The target was a helix-turn-helix domain-containing protein from Corynebacterium.

Target sequence: MQPKIIDADTGKELWTGADCADHIGVSYAAWRNYSANHRTPEHVAMILGRTRLWLADEVREWHANRPGSPHQLRK

Starting nanobody, numbered sequentially along its chain: QVQLVESGGGLVQAGGSLRLSCAASGRNFSIVSMGWFRQAPGKERDIVAAIEWSSGRTYYADSVKGRFTISRDNAKNTVYLQMNSLKPEDTAVYYCNALSYDYDSGYLLLSWGQGTQVTVSS

Modelled complex:
């Protein structure tokens, strides 16, 4: 289990691209493609090795509100 | 909480050198990595250099390779950025960051310094 990453100033949870991909059920490569084409929320920070970090709540809300998203078909 | 204190910024002529320092302090933490980022007006904050704390393994942006050197002093929880052969395009606010493990919460905490201005005149 990987520990949560927290922004120390705001207390908000941050996700790597892998965490984002896992949340929406796609590959990391697909997430990178979506992000590069501006189809996702913007990243808000970077850490070691140019690892981008996203606000977890922004990704959750974006995914829940996607038109025709796969999550509406998961029943 | 981890606090980061940066120093060493200033005004320097092209071709000159500056050395930035960033000291981490706090309670019951261990550093995972520290790094330097920079942000010019109207641009995103971009990585400059980073160091893995335990291994000493480093990363550099292509634009600074051969000119900048990141190093650390484990005992002081301090990271340094030696900047040589400075160019006007290096002008930016430089931010230290740290990813640390907080033993009280079990979280990884991402912390940023306040930033220090580096200005390189031609």
């Amino acid at each position: 289990m990987q520990p949560k990453i927290i922004d120390a100033d705001t207390g908000k949870e941050l996700w790597t691209g892998a965490d984002c991909a896992d949340h929406i059920g796609v590959s990391y490569a697909a997430w990178r493609n979506y992000s590069a084409n501006h189809r996702t929320p913007e990243h808000v920070a970077m850490i070691l090795g140019r690892t981008r970090l996203w606000l977890a709540d922004e990704v959750r809300e974006w995914h829940a509100n996607r038109p025709g998203s796969p999550h509406q078909l998961r029943k | 909480q981890v606090q980061l204190v940066e120093s060493g910024g200033g005004l320097v002529q092209a071709g000159g050198s500056l050395r930035l320092s960033c000291a981490a302090s706090g309670r019951n933490f261990s550093i995972v990595s520290m790094g330097w980022f920079r942000q010019a007006p109207g641009k995103e904050r971009d990585i400059v250099a980073a160091i893995e704390w335990s291994s000493g393994r480093t990363y550099y942006a292509d634009s600074v390779k051969g000119r900048f050197t990141i190093s650390r002093d484990n005992a002081k929880n301090t990271v340094y950025l030696q900047m040589n052969s400075l160019k006007p395009e290096d002008t930016a606010v430089y931010y230290c960051n740290a990813l640390s493990y907080d033993y009280d919460s079990g979280y990884l905490l991402l912390s940023w310094g306040q930033g220090t201005q580096v200005t390189v005149s031609s």

All structures and effects described here came from computer prediction, and none was confirmed by experiment.

Trial 1, Glu52Leu/Leu108Asp, was predicted to be very harmful. Glu52 in CDR2 had rested against the target's Leu48. Leu108 in CDR3 had packed on the target's Pro3 and Ile5 while forming backbone hydrogen bonds with Lys4 and Ile6. The variant could not be placed reliably. A charge beside that nonpolar surface was a plausible cause, though neither substitution was tested alone.

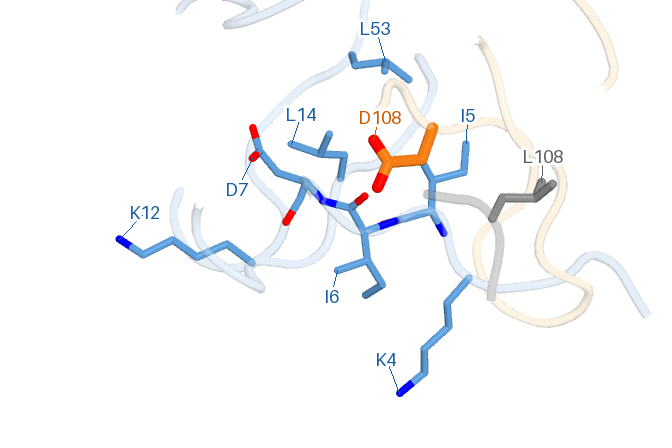
Leu108Asp laid onto the earlier pose near target Lys4, Ile5 and Ile6, with the old side chain gray, the new one orange and target residues blue. The close-ups each come from a single predicted structure, whose polar contacts are dashed; the discussion ignores those that don't recur across predictions.

In trial 2, the CDR3 pair Tyr101His/Leu109Ile was predicted to be harmless. His101 did not maintain tyrosine's contact with the target's Pro3, while Ile109 kept leucine's contact with Ile6 and added Ala8. The binder's Glu52 also left Leu48. Gains and losses may have balanced, and the starting design remained the current lead.

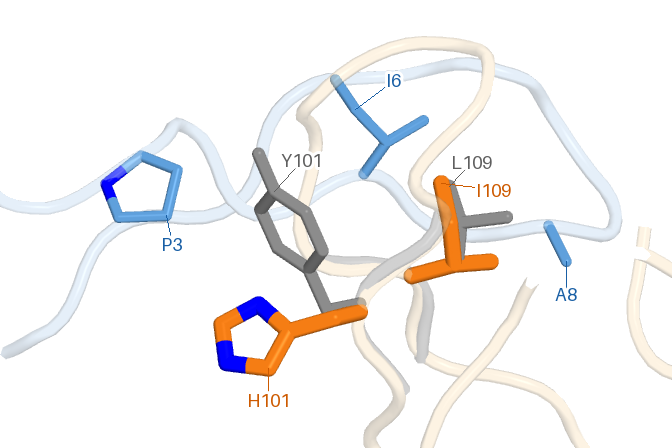
Tyr101His/Leu109Ile with target Pro3, Ile6 and Ala8.

Trial 3 made Tyr107Arg in CDR3, with a strongly harmful predicted effect. Tyrosine had lain against the target's Lys4 and Ile6, and with arginine no dependable pose emerged. The ring probably suited those carbon-rich side chains better than a flexible, positive group near a lysine.

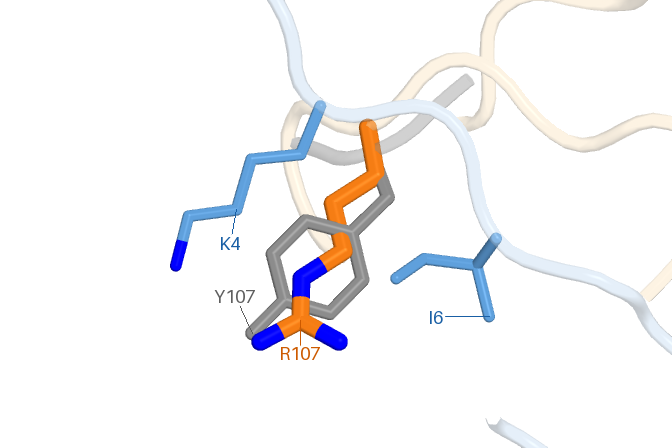
Tyr107Arg with target Lys4 and Ile6.

Ile51Val/Leu108Arg, in trial 4, was predicted to do great harm. Ile51 in CDR2 had only grazed the target's Leu48, so replacing the well-packed Leu108 with a charged residue seemed the likelier cause. The variant's position was too uncertain to check this.

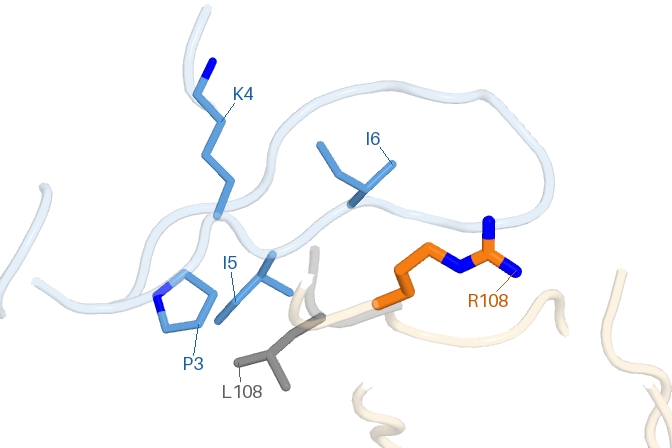
Leu108Arg laid onto the earlier pose beside target Pro3, Lys4, Ile5 and Ile6.

For trial 5, Glu52Phe/Ser111Met, the prediction was harmless. Phe52 packed on the target's Leu48 as glutamate had, and Met111 in CDR3 turned serine's faint contact with Ala8 into packing. The extra nonpolar bulk brought no net gain, and neither substitution was kept.

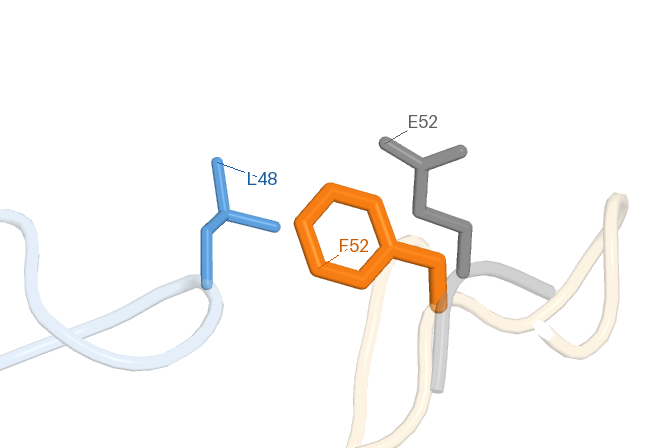
Glu52Phe with target Leu48.

Leu109Glu was predicted to be harmful in trial 6. Leucine had covered the target's Ile6, and the glutamate variant had no well-defined placement. A carboxylate is costly to remove from water, and an isoleucine would offer it no compensating partner.

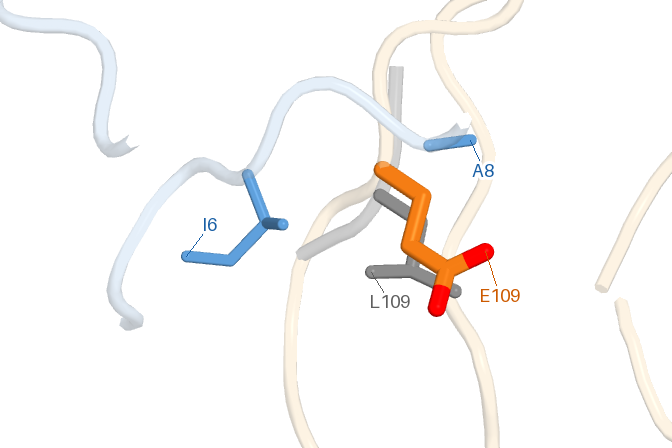
Leu109Glu with target Ile6 and Ala8.

Trial 7 introduced Leu108Gln/Leu110His and was predicted to be harmful. Leu110 in CDR3 had packed on the target's Leu14 and formed backbone hydrogen bonds with Ile6 and Ala8, extending the strand-like pairing made by Leu108. With both residues more polar, the pose became uncertain. This suggested that the pairing relied on hydrophobic support from the side chains.

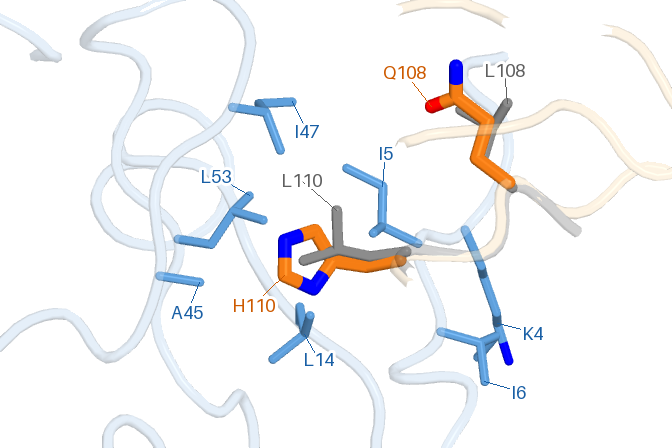
Leu108Gln/Leu110His with target Ile5, Ile6, Leu14 and Ile47.

In trial 8, Ser111Arg was predicted to be helpful. Where serine had hardly reached the target's Ala8, arginine packed against it and formed a salt bridge with Asp9. Methionine had also packed on Ala8 in trial 5, alongside another substitution and without benefit, so the charge pair was the likely advantage. This variant became the current lead.

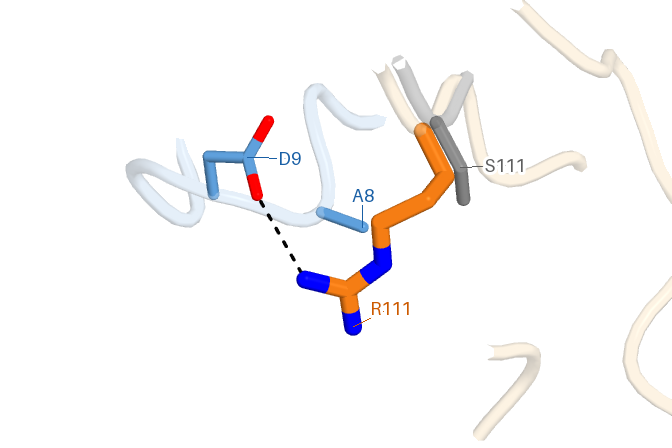
Ser111Arg with target Ala8 and Asp9.

A harmful effect was predicted for Leu108His/Leu109Ile in trial 9. His108 retained leucine's packing partners and backbone hydrogen bonds. However, Ile109 touched the target's Ala8 instead of Ile6, and the binder's Tyr101 lost Pro3. Either the more polar residue at 108 or the lost packing could have been responsible.

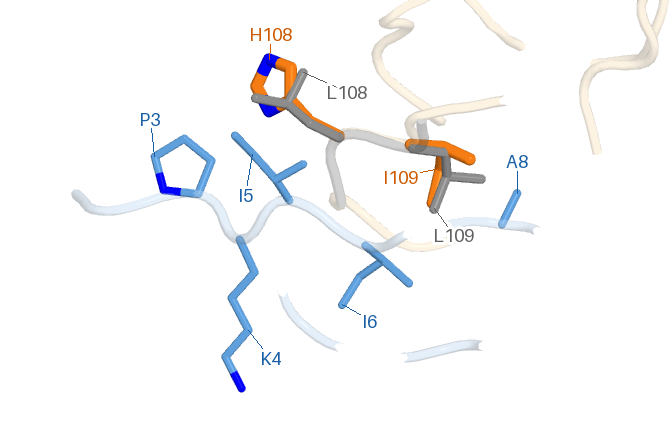
Leu108His/Leu109Ile with target Pro3, Ile5, Ile6 and Ala8.

Trial 10 applied Tyr107Arg to the current lead, now carrying Arg111, and was predicted to be harmful. Arg107 still packed on the target's Ile6 but lacked tyrosine's contact with Lys4. That fitted the earlier inference that arginine was a poor neighbor for this lysine.

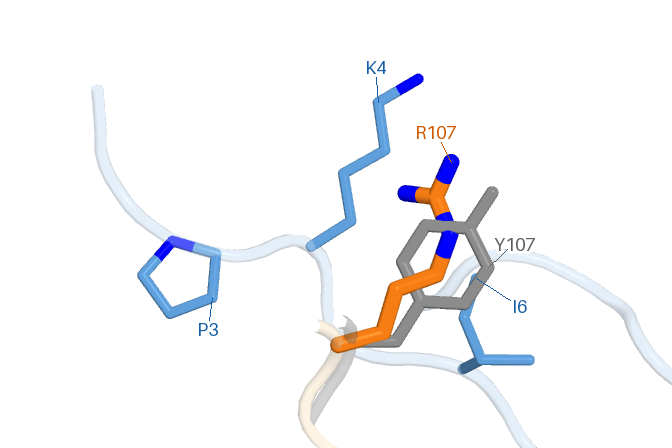
Tyr107Arg with target Pro3, Lys4 and Ile6.

The prediction for trial 11, Ala50Thr/Asn97Arg, was helpful. In CDR2, Ala50 had packed on the target's Leu48, whereas Thr50 only brushed Gly49. In CDR3, Asn97 had hydrogen-bonded to the backbone of the target's Met46, whereas Arg97 just reached Ala45. The binder's framework Trp112 gained packing on Asp9, but its Phe37 lost Met46 and its Leu110 lost Leu14. These contacts did not explain the improvement. Both substitutions passed into the current lead.

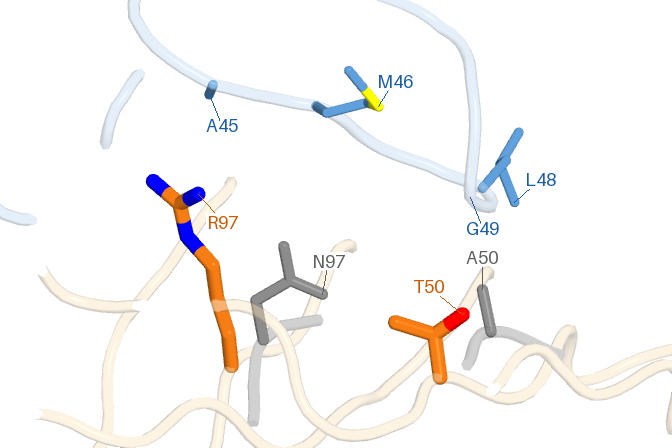
Ala50Thr/Asn97Arg with target Ala45, Met46, Leu48 and Gly49.

Trial 12, Leu109Val, was predicted to be severely harmful. Valine packed on the target's Ala8 in place of Ile6. The binder's Leu99 gained contact with Leu48, but its Tyr59 lost Gly49 and its Leu110 lost Ile47. Hydrophobicity alone was apparently not enough at 109, and the shorter, beta-branched side chain may have fitted Ile6 poorly and shifted the surrounding interface.

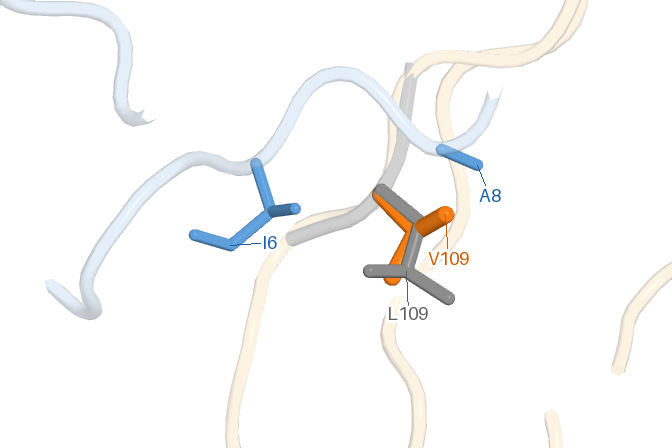
Leu109Val with target Ile6 and Ala8.

Arg97Lys, in trial 13, had a harmful predicted effect. Lysine replaced arginine's marginal contact with the target's Ala45 with a hydrogen bond to the Met46 backbone, and the binder's Thr50 gained packing on Leu48. These added contacts left the decline unexplained, but positive charge alone did not seem to account for arginine's value.

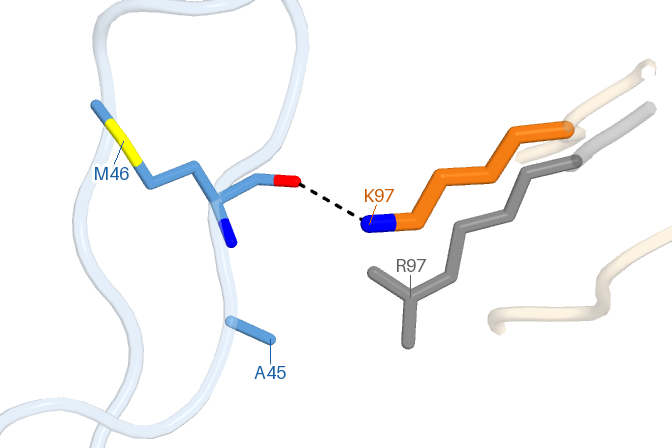
Arg97Lys with target Ala45 and Met46.

In trial 14, Ser33Glu/Leu99Phe was predicted to be helpful. Ser33 in CDR1 had by then only skimmed the target's Leu48, while Glu33 packed on it and hydrogen-bonded to its backbone. Leu99 in CDR3 had scarcely met the target's Ile47, while Phe99 packed on Ile5, Ile47 and Leu48. The binder's Leu109 added Ala8 and its Leu110 regained Leu14, although its Tyr59 lost Gly49. Both larger side chains plausibly filled unused space, but their contributions were not separated. The pair joined the current lead.

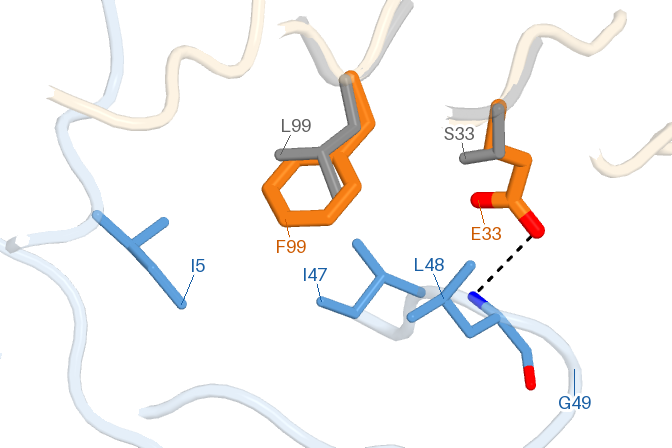
Ser33Glu/Leu99Phe with target Ile5, Ile47, Leu48 and Gly49.

Trial 15 tested Leu109Arg/Leu110Arg, which was predicted to be highly harmful. Leu109 had covered the target's Ile6 and Ala8, and Leu110 its Leu14 and Ile47. With two arginines there was no trustworthy pose, probably because their charges faced a largely hydrophobic surface.

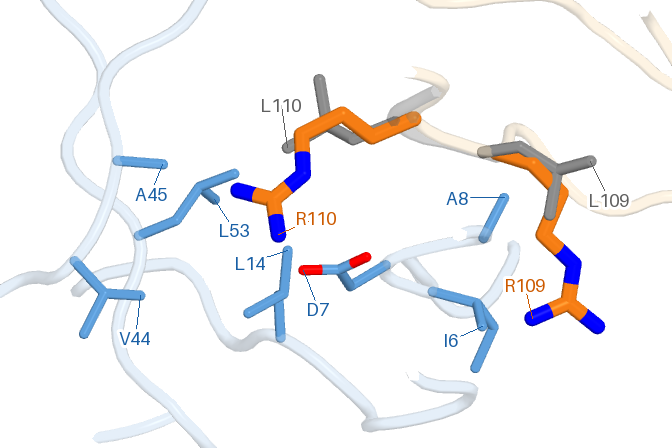
Leu109Arg/Leu110Arg laid onto the earlier pose near target Ile6, Ala8 and Leu14.

Arg97Gln/Leu110Val was predicted to be very harmful in trial 16. Gln97 preserved the hydrogen bond that Arg97 now made to the backbone of the target's Met46. Val110 kept its backbone pairing and the target's Leu14 but no longer reached Ile47. The binder's Glu52 lost Leu48 and its Trp112 lost Asp9, while its Glu33 gained a hydrogen bond to the Gly49 backbone and its Tyr59 packed on Arg50. Preserved hydrogen bonds apparently could not offset the lost packing, though either substitution might have driven the decline.

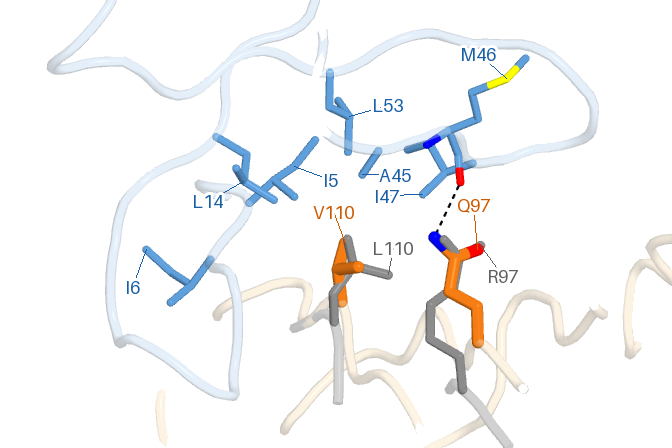
Arg97Gln/Leu110Val with target Leu14, Met46 and Ile47.

The best design was the lead from trial 14, carrying Ser33Glu/Ala50Thr/Asn97Arg/Leu99Phe/Ser111Arg. It was predicted to be far better than the starting nanobody, with a confidently modelled interface.

Final sequence: QVQLVESGGGLVQAGGSLRLSCAASGRNFSIVEMGWFRQAPGKERDIVATIEWSSGRTYYADSVKGRFTISRDNAKNTVYLQMNSLKPEDTAVYYCRAFSYDYDSGYLLLRWGQGTQVTVSS

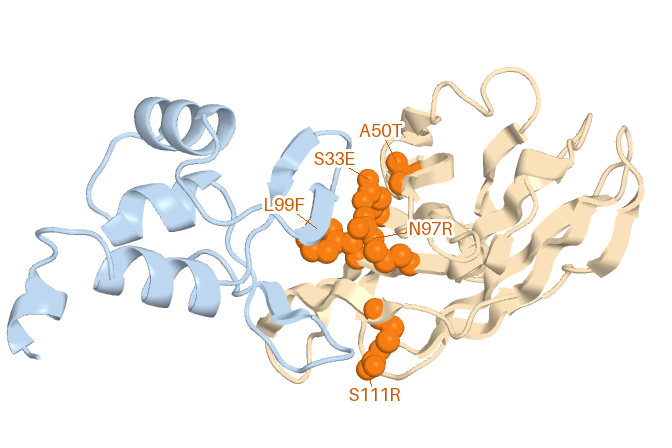
The whole final complex, with the target pale blue, the binder pale orange and side chains that differ from the start as orange spheres.

The predictions favored a binder whose CDR3 paired, backbone to backbone, with the target's Lys4, Ile6 and Ala8 through positions 108 and 110. Nonpolar side chains supported that pairing: Tyr107 on the target's Lys4 and Ile6, Leu108 on Pro3 and Ile5, Leu109 on Ile6 and Ala8, and Leu110 on Leu14 and Ile47. At the end of this stretch, the binder's Arg111 supplied a positive partner for the target's Asp9, with its Trp112 packed alongside.

Around the target's Met46 to Leu48, the favored binder combined an aromatic Phe99 bridging Ile5, Ile47 and Leu48, a Glu33 long enough to reach the Leu48 backbone, and arginine rather than lysine at 97. Binder positions 52 and 101 appeared more tolerant, though they were only changed in pairs. The predictions argued against charged or polar replacements at binder positions 107 to 110, and against shortening Leu109, and possibly Leu110, to valine.